# Reading an antibody interface on a putative quinol monooxygenase

The target is a putative quinol monooxygenase from Actinomycetes, possibly one domain of it: MLTAILDLSLRPDDLEASLATLREILVDTRAFPGCAGVEVLVDTTDPTHVVVFERWDSDEADAAYRAWRAGEGASGLGDLLAAPPTLTRFHTVD

The starting binder is an antibody Fv: VH: EVKLVESGGDLVKPGGSLKLSCAASGFTFSKFVMSWVRQTPDKRLEWVATIYSRGSNIYYPDSVKGRFTISRDNAKNTLYLQMSSLKSEDTAMYYCARNSDEFRIIFYYWGQGTTVTVSS VL: DIELTQSPSSLTVTAGEKVTMSCKSSQSLLEGNTEDNYLTWYQQKPGQPPKLLIYWASKRKSGVPDRFTGSGSGRDFTLTISSVQAEDLAVYYCQNSGMYRTTFGAGTKLELK

In silico complex, binder last:
Amino acid sequence: MLTAILDLSLRPDDLEASLATLREILVDTRAFPGCAGVEVLVDTTDPTHVVVFERWDSDEADAAYRAWRAGEGASGLGDLLAAPPTLTRFHTVD
Amino acid sequence: EVKLVESGGDLVKPGGSLKLSCAASGFTFSKFVMSWVRQTPDKRLEWVATIYSRGSNIYYPDSVKGRFTISRDNAKNTLYLQMSSLKSEDTAMYYCARNSDEFRIIFYYWGQGTTVTVSS
Amino acid sequence: DIELTQSPSSLTVTAGEKVTMSCKSSQSLLEGNTEDNYLTWYQQKPGQPPKLLIYWASKRKSGVPDRFTGSGSGRDFTLTISSVQAEDLAVYYCQNSGMYRTTFGAGTKLELK
Repeated sequence: MLTAILDLSLRPDDLEASLATLREILVDTRAFPGCAGVEVLVDTTDPTHVVVFERWDSDEADAAYRAWRAGEGASGLGDLLAAPPTLTRFHTVD
Repeated sequence: EVKLVESGGDLVKPGGSLKLSCAASGFTFSKFVMSWVRQTPDKRLEWVATIYSRGSNIYYPDSVKGRFTISRDNAKNTLYLQMSSLKSEDTAMYYCARNSDEFRIIFYYWGQGTTVTVSS
Repeated sequence: DIELTQSPSSLTVTAGEKVTMSCKSSQSLLEGNTEDNYLTWYQQKPGQPPKLLIYWASKRKSGVPDRFTGSGSGRDFTLTISSVQAEDLAVYYCQNSGMYRTTFGAGTKLELK
């Protein structure tokens, strides 16, 4: 089980539309083989700061998903962002 | 099949202007980050510009910033590069490229190129 | 800007030999929050545009033969061709794949005897 944390800084104009677009993008993420779940979190002190928590069945599933987004599965996520995102990967210890 | 076809390269005098086009087919153009990359006569490669899929984020190196403008028309599947205040060091083969990583500049597919020559 | 230094500038080898070429970066290309090194390799055959070979230092683009191997981390990167074939005659470029900016190395030219 791999957890990928995608840390986003959204453009401040029209945050509700950006969140709606993000939800549309994540439909395909949730449907991708090996996706075990996705949560979208909004920072309680900064509504432009959004975290996407992704759970993947294996390292291979995460890698396949990233390769797909890099190729045919491009989402347009970058258009929502004020700055480049950070992606951090974790394995569960406990 | 991804296909990128550049056009509009020409011989121009220093200080002149030129607009390049890149016709895209074989993929959903509006979903992809696009770039221009040039190759100078000494065969060095230089990134020129990047535009995000809906045009919200645009990046240039200092060498062309303020002189070149990247744009796109998603309805026509076309990428553009408007060049102005051209200098002899802008002489190059100009390639259209489709990026892959939305957060990093990686050129997955390249066109065949169009030649720009800036000479007195 | 990050400077990439490729060496050697050219190589002449016999088909079937193993080839190794270097790309050295003035700054680390290892992302602090990931396991990924943002170093990219391109192949340009005579009369053709460049083609993507390897991204994230070691991942082959689909369709790239497994004789091509990218390795290295941080500031020091290597492209290896395990058994050079005639169609591998090309110039090989490295690129740092930055978020806002990117630069290329000067290239290593591979020639066959």

H: and L: mark the binder's heavy and light chains, each numbered sequentially, and unprefixed residues belong to the target. Nothing here has been tested at the bench: all structures and outcomes are computed.

The site runs mainly from target Arg66 to Arg89, across helix, loop and strand. CDR-H2 surrounds Asp79, CDR-H3 touches Ala70, Ser75, Leu77 and Pro85, and the light chain meets Arg66, Pro84 and Arg89. Each candidate is made from the best design so far and compared with it.

## H:Arg54Asn + H:Glu102Thr

H:Arg54 in CDR-H2 lies against Asp79 and bonds to it through its backbone, while H:Glu102 in CDR-H3 hydrogen-bonds to Ser75. True or false: this pair is predicted to favor binding?

False; it strongly disfavors it, and the complex cannot be placed reliably. Both side chains lose reach and charge, and either change could be responsible.

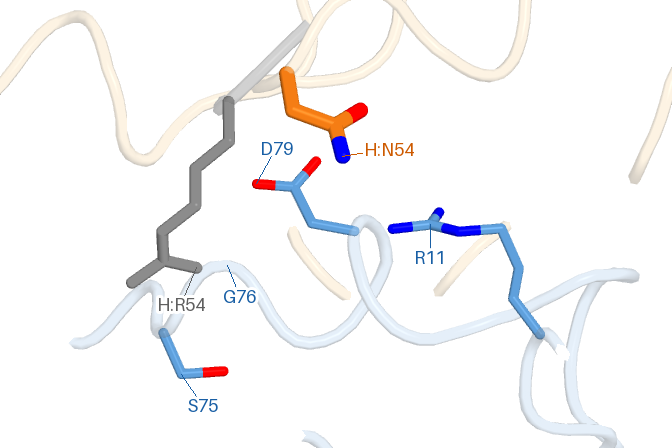
H:Arg54Asn near Arg11, Ser75, Gly76 and Asp79, with the old side chain gray, the new one orange and target residues blue. Each close-up shows one of several predicted models, with close polar atoms joined by dashes; a bond that most other predictions lack is treated as absent in the text.

## H:Ser56Asp + H:Phe103Leu

H:Ser56 hydrogen-bonds to Asp79, and H:Phe103 rests on Leu77 and Pro85. Is the candidate expected to bind more tightly or more loosely?

Far more loosely, with no dependable pose. An aspartate beside Asp79 probably brings repulsion, and leucine offers the hydrophobic patch less surface, though the effects cannot be separated.

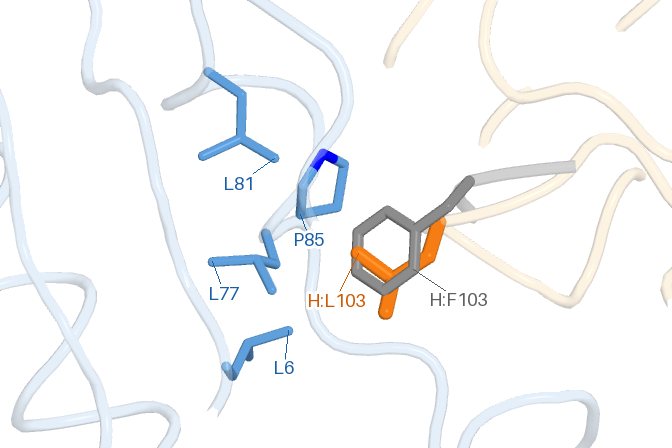
H:Phe103Leu among Leu6, Leu77, Leu81 and Pro85.

## H:Arg98Thr + L:Thr34Tyr

H:Arg98 in CDR-H3 only grazes Gly71 and Glu72, as L:Thr34 in CDR-L1 does Leu87 and Arg89. Is this candidate predicted to be worse at binding?

No, the two are comparable, so the starting design stays. The tyrosine settles against Arg89, the threonine finds no lasting partner, and H:Ser53 loses a hydrogen bond to Asp79. Gains and losses may cancel.

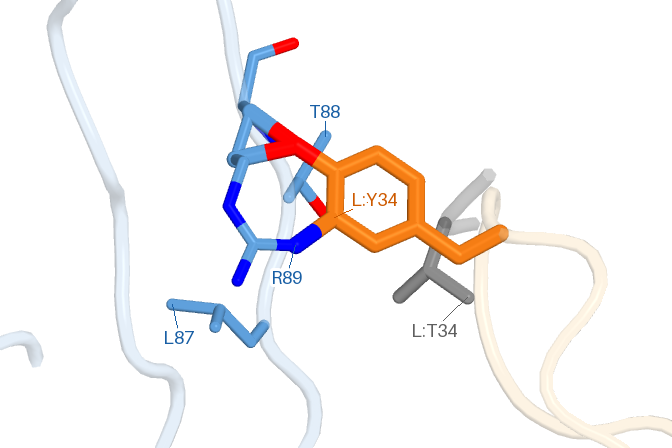
L:Thr34Tyr beside Leu87, Thr88 and Arg89.

## H:Tyr52Leu + H:Ser53Asn + H:Gly55Arg + H:Tyr108Ile

H:Tyr52 covers Gly78 and Asp79, H:Ser53 and H:Gly55 hydrogen-bond to Asp79, and H:Tyr108 brushes Ala70. True or false: these replacements favor binding in the model?

False; the candidate is much worse, and its position is uncertain. An arginine near Asp79 sounds attractive, but reshaping so much of CDR-H2 may spoil the backbone geometry that holds the carboxylate.

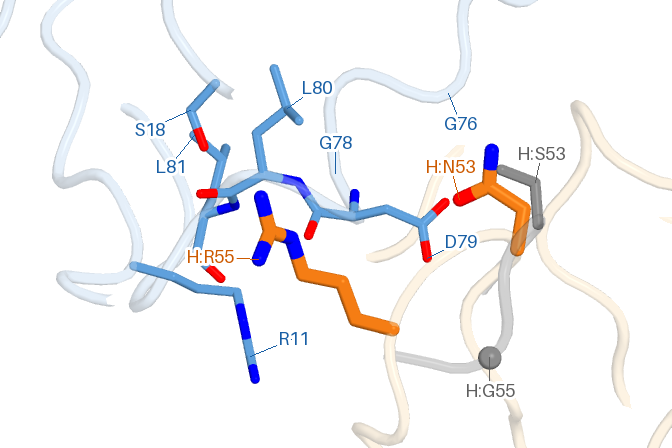
H:Gly55Arg and H:Ser53Asn laid onto the earlier design's pose, near Arg11, Ser18, Asp79 and Leu80.

## H:Gly55Glu + H:Ser100Gly + H:Tyr108Ser + L:Asn33Gly

The backbone of H:Gly55 bonds to Asp79, and H:Ser100 sits on Ala70. H:Tyr108 skims Ala70, and L:Asn33 skims Thr88 and Arg89. Does predicted binding tighten or loosen?

It loosens greatly, and no convincing complex emerges. Again an acid arrives near Asp79, although the extra flexibility of the new glycines could also matter.

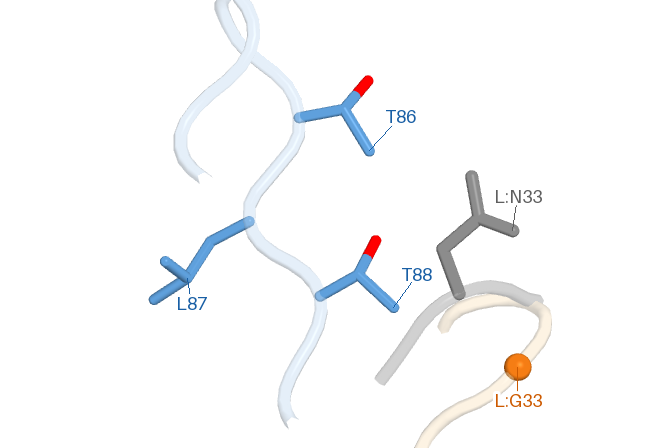
L:Asn33Gly laid onto the earlier design's pose, beside Thr86, Leu87 and Thr88.

## L:Thr34Asn

Return to L:Thr34, in faint contact with Leu87 and Arg89 on the target's strand. Is L:Thr34Asn expected to bind worse?

No, it is better, and becomes the best design so far. The asparagine lies against Arg89, and L:Trp56 gains contact with Ala70. A small amide plausibly suits a polar strand edge, but tyrosine also reaches Arg89, so that contact may not be the whole explanation.

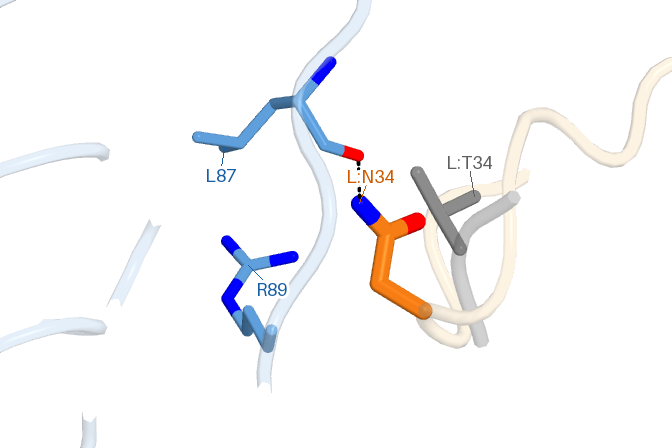
L:Thr34Asn next to Leu87 and Arg89.

## H:Gly55Tyr

H:Gly55 holds Asp79 with its backbone alone. True or false: H:Gly55Tyr is predicted to favor binding?

False; it disfavors it. The tyrosine keeps the backbone bond and leans on Asp79 and Leu80, but H:Ser56 loses its backbone bond to Arg11 and its packing against Asp79. With these neighbors, the ring seems to cost more than it brings.

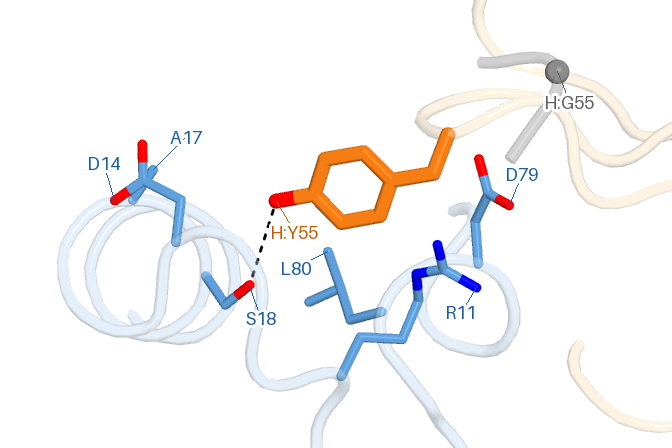
H:Gly55Tyr near Arg11, Ser18, Asp79 and Leu80, with the old binder laid onto the new pose.

## H:Ser100Phe + L:Met99Phe

H:Ser100 touches Ala70 and bonds to its backbone, while L:Met99 in CDR-L3 rests on Pro84. With phenylalanine at both, is modelled binding tighter or looser?

Tighter, and both replacements join L:Thr34Asn in the best design so far. H:Phe100 stays on Ala70 without the hydrogen bond, and L:Phe99 spreads across Leu81, Ala83 and Pro84. Broader nonpolar contact is a likely benefit, though neither replacement is tried alone.

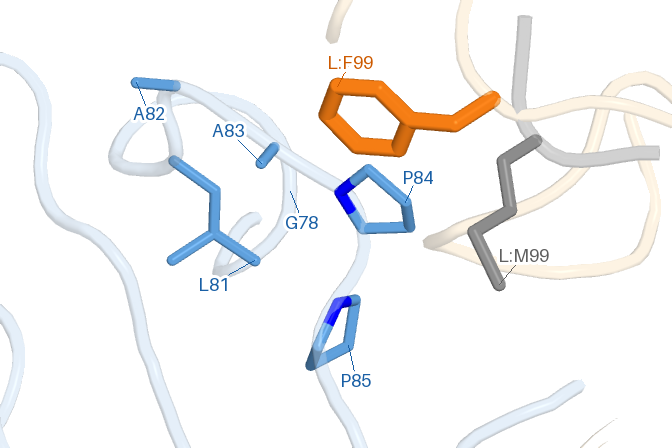
L:Met99Phe beside Leu81, Ala82, Ala83, Pro84 and Pro85.

## H:Phe32Leu + H:Glu102Ser

H:Phe32 in CDR-H1 rests on Ala74. H:Glu102 now bonds to the Ser75 side chain and the backbone of Ser75, Gly76 and Leu77. Is this candidate predicted to be worse?

Yes, far worse. The leucine scarcely reaches Ala74, and the serine only brushes Ala70. A carboxylate suits a run of backbone NH groups, and serine is probably too short to substitute, though the lost ring may contribute.

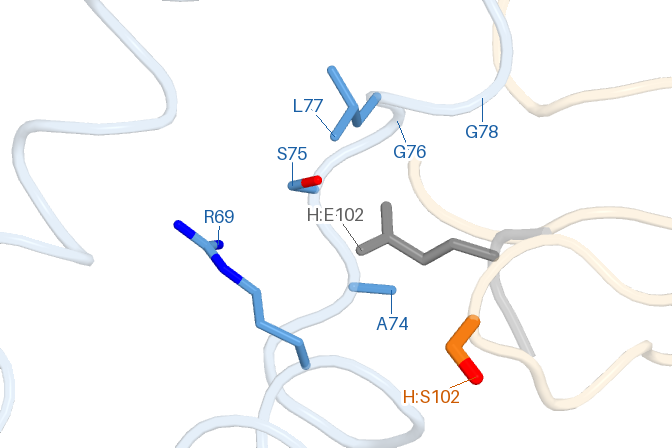
H:Glu102Ser near Arg69, Ala74, Ser75, Gly76 and Leu77.

## H:Phe100Trp + H:Glu102Leu

H:Phe100 lies on Ala70, and H:Glu102 holds the loop around Ser75. True or false: making both of these replacements is expected to favor binding?

False; the candidate is far worse and has no trustworthy pose. A leucine side chain cannot accept the loop's hydrogen bonds, and tryptophan may be too bulky beside Ala70.

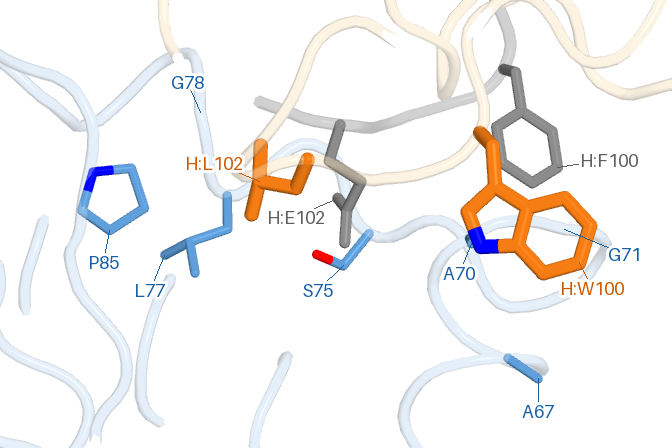
H:Glu102Leu and H:Phe100Trp near Ala70, Gly71, Ser75, Leu77 and Pro85.

## H:Tyr52Asn + H:Ser53Thr + H:Arg54Phe + L:Tyr100Trp

All three heavy-chain residues contact Asp79, while L:Tyr100 covers Pro84 and bonds to the Ala82 backbone. Should the computed binding be tighter or looser?

Much looser, with the pose unresolved. CDR-H2 loses a positive charge near Asp79 and CDR-L3 loses a hydroxyl, so no single cause stands out.

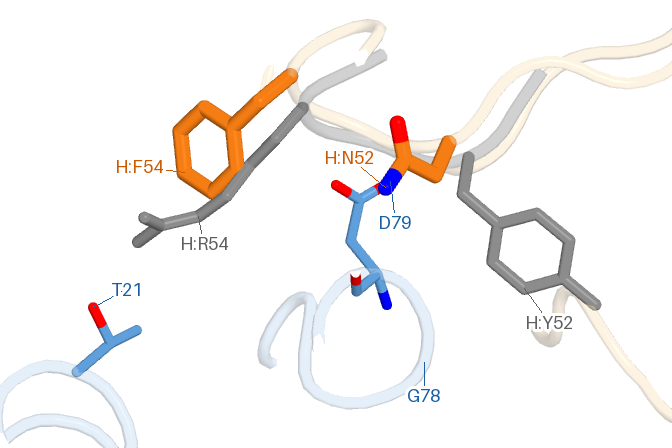
H:Arg54Phe and H:Tyr52Asn laid onto the earlier design's pose, near Thr21, Gly78 and Asp79.

## H:Arg54Ser

Now H:Arg54, which lies along Asp79 and gives it a backbone bond, changes alone. Is H:Arg54Ser worse in the prediction?

Yes, by a wide margin. The serine keeps those contacts and even adds a hydrogen bond. However, H:Gly55 and H:Ser56 lose their backbone bonds to Asp79, and H:Asn57 releases Arg11. Arginine's length and charge apparently help seat the whole loop.

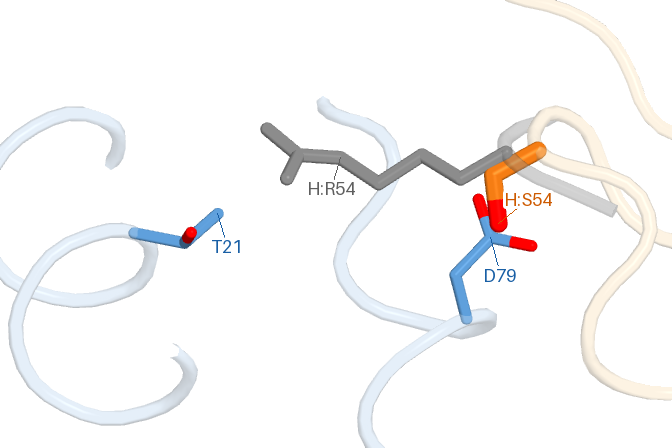
H:Arg54Ser beside Thr21 and Asp79.

## H:Asn57Ser

H:Asn57 in CDR-H2 bridges Arg11 and the backbone of Gly78 and Leu81. True or false: H:Asn57Ser favors predicted binding?

False; it strongly disfavors it. The serine bonds only to the Asp79 backbone. In this version of the loop, the shorter side chain seems unable to span the same partners.

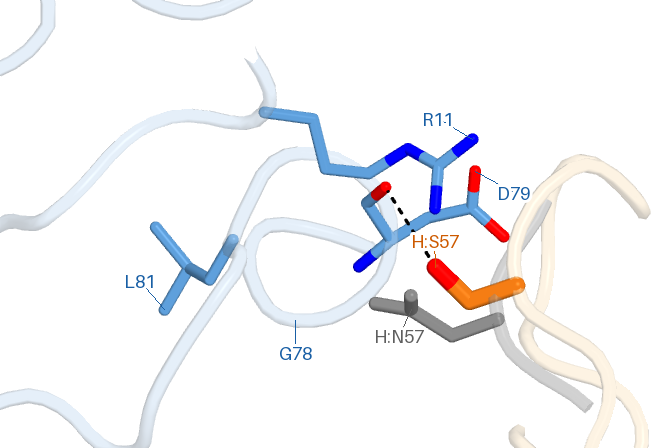
H:Asn57Ser among Arg11, Gly78, Asp79 and Leu81.

## L:Asn33Gly + L:Phe99Gln

L:Asn33 lightly touches Leu87 and Thr88, while L:Phe99 covers Leu81, Ala83 and Pro84. Is the candidate modelled to bind more tightly or more loosely?

Far more loosely, and the binder shifts. The glycine grazes Thr88, the glutamine holds nothing consistently, and H:Asn57 loses Arg11. Trading a ring for a polar amide on a nonpolar patch is the likelier cause.

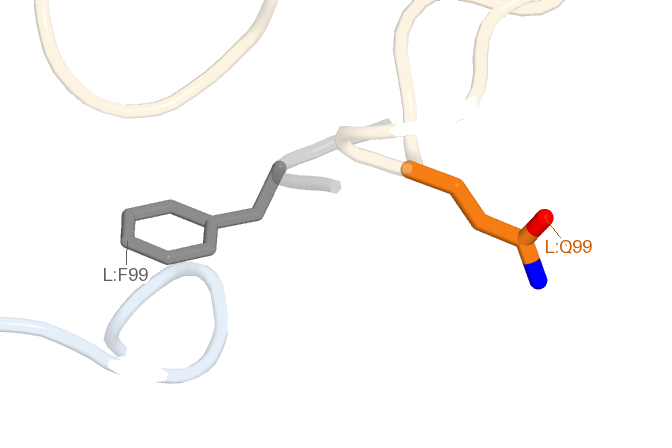
L:Phe99Gln with the old binder laid onto the new pose and no target residue close enough to draw.

## H:Gly55Tyr, with H:Phe100 and L:Phe99 present

H:Gly55 still offers Asp79 its backbone, but the binder now carries the added phenylalanines. Is H:Gly55Tyr expected to be worse here?

Yes, far worse, and the model cannot settle on a pose. Changes in other loops apparently do nothing to help CDR-H2 accommodate the ring.

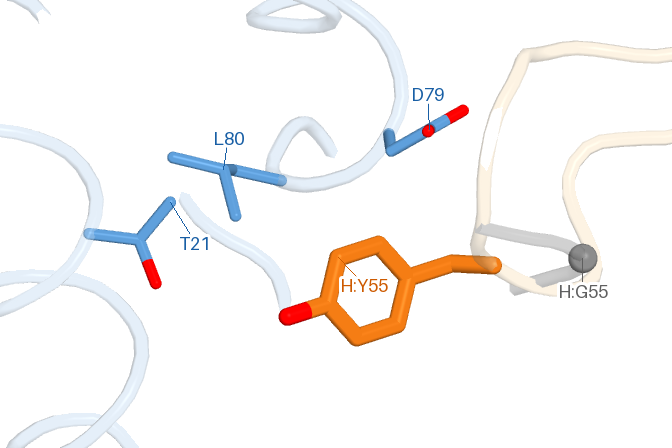
H:Gly55Tyr near Thr21, Asp79 and Leu80.

## H:Phe32Tyr + H:Glu102Leu + H:Phe103Leu + L:Phe99Arg

H:Phe32 touches Ala74, H:Glu102 holds the Ser75 loop, and H:Phe103 and L:Phe99 cover the patch around Leu81. True or false: this set is predicted to favor binding?

False; it disfavors it, and the binder moves. H:Tyr32 bonds to the Gly71 backbone, the leucines find Pro85 and nearby residues, and L:Arg99 bonds to Thr86 and the Pro84 backbone. These contacts probably cannot repay the lost bonds around Ser75, especially as H:Tyr52 leaves Asp79 and H:Arg54 nears the like charge of Arg11.

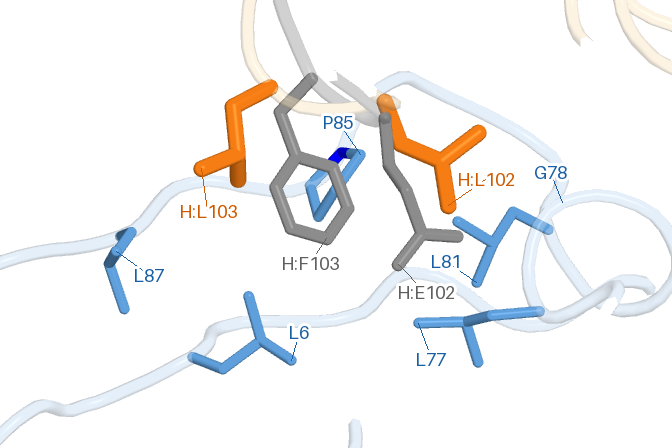
H:Glu102Leu and H:Phe103Leu near Leu77, Leu81, Pro85 and Leu87, with the old binder laid onto the new pose.

## H:Arg54Gln + H:Phe100Gln

H:Arg54 contacts Asp79, and H:Phe100 contacts Ala70. With glutamine at both, is binding predicted to be tighter or looser?

Looser. Both glutamines keep those partners, and L:Asp36 even regains a salt bridge to Arg89, so the contacts do not explain the decline. The missing charge or aromatic surface might.

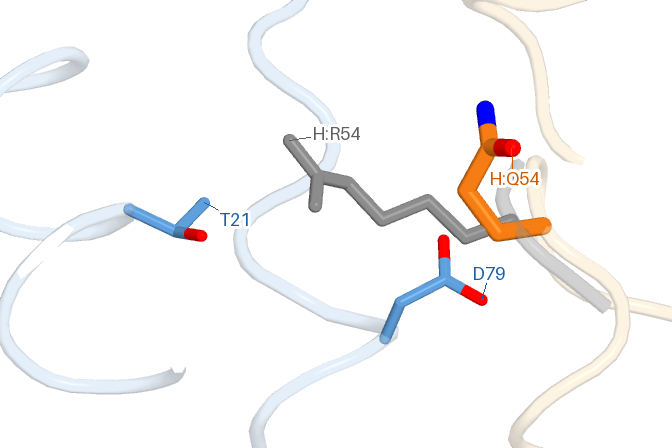
H:Arg54Gln beside Thr21 and Asp79.

## H:Tyr52Arg + H:Gly55Tyr + H:Ser56Gly + H:Asn57Ser

H:Tyr52 covers Gly78 and Asp79, H:Gly55 and H:Ser56 bond to Asp79, and H:Ser56 and H:Asn57 bond to Arg11. Is this candidate predicted to be worse?

No, it is better, and all four replacements are kept. H:Arg52 lies against Asp79, while H:Tyr55 covers Arg11, Asp79 and Leu80 and bonds to Ser18. H:Gly56 keeps a backbone bond to Asp79, H:Ser57 bonds to Arg11 and Asp79, and H:Arg54 gains a salt bridge to Glu24.

Recall that H:Gly55Tyr and H:Asn57Ser each do harm alone. Perhaps glycine at H:56 lets the loop adjust around them, but the credit belongs to the set.

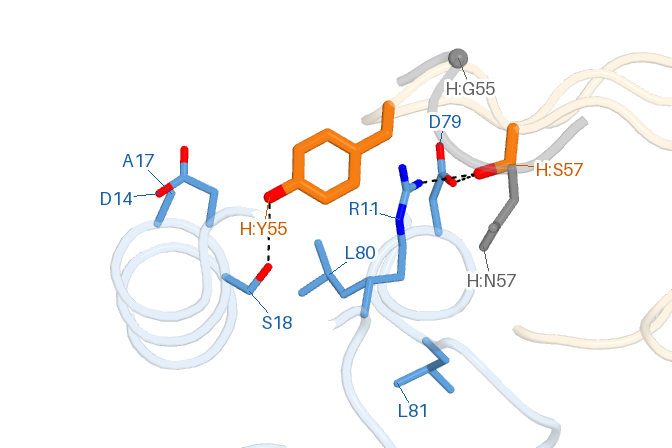
H:Asn57Ser and H:Gly55Tyr near Arg11, Ser18, Asp79, Leu80 and Leu81.

## What the target asks of a binder

That candidate is the best overall, predicted to bind far better than the start and with a confidently modelled interface. It carries H:Tyr52Arg + H:Gly55Tyr + H:Ser56Gly + H:Asn57Ser + H:Ser100Phe + L:Thr34Asn + L:Met99Phe.

Its sequence is: VH: EVKLVESGGDLVKPGGSLKLSCAASGFTFSKFVMSWVRQTPDKRLEWVATIRSRYGSIYYPDSVKGRFTISRDNAKNTLYLQMSSLKSEDTAMYYCARNFDEFRIIFYYWGQGTTVTVSS VL: DIELTQSPSSLTVTAGEKVTMSCKSSQSLLEGNNEDNYLTWYQQKPGQPPKLLIYWASKRKSGVPDRFTGSGSGRDFTLTISSVQAEDLAVYYCQNSGFYRTTFGAGTKLELK

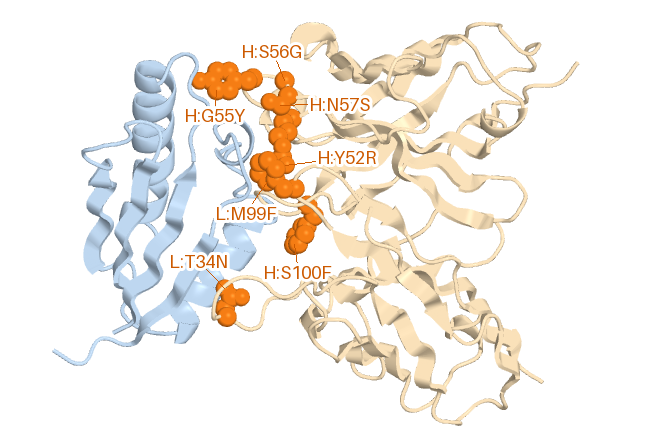
The whole final complex, with the target pale blue, the binder pale orange and side chains that differ from the start as orange spheres.

The predictions favor a CDR-H2 that wraps Asp79 in backbone hydrogen bonds, with arginine at H:54 reaching Glu24. Tyrosine at H:55 is favored only in company, here with H:Arg52, H:Gly56 and H:Ser57.

Elsewhere they favor glutamate at H:102 for the backbone around Ser75, and a small amide at L:34 beside Leu87 and Arg89. Aromatic rings suit the nonpolar surfaces: H:Phe103 and L:Phe99 over Leu77, Leu81, Pro84 and Pro85, H:Phe100 on Ala70, and H:Phe32 on Ala74. The support for these rings and for the glutamate comes from combined replacements.

The predictions argue against shortening H:Arg54, changing H:55 or H:57 in isolation and, less directly, placing acids beside Asp79, removing the H:102 carboxylate or putting polar side chains on the patch around Leu81.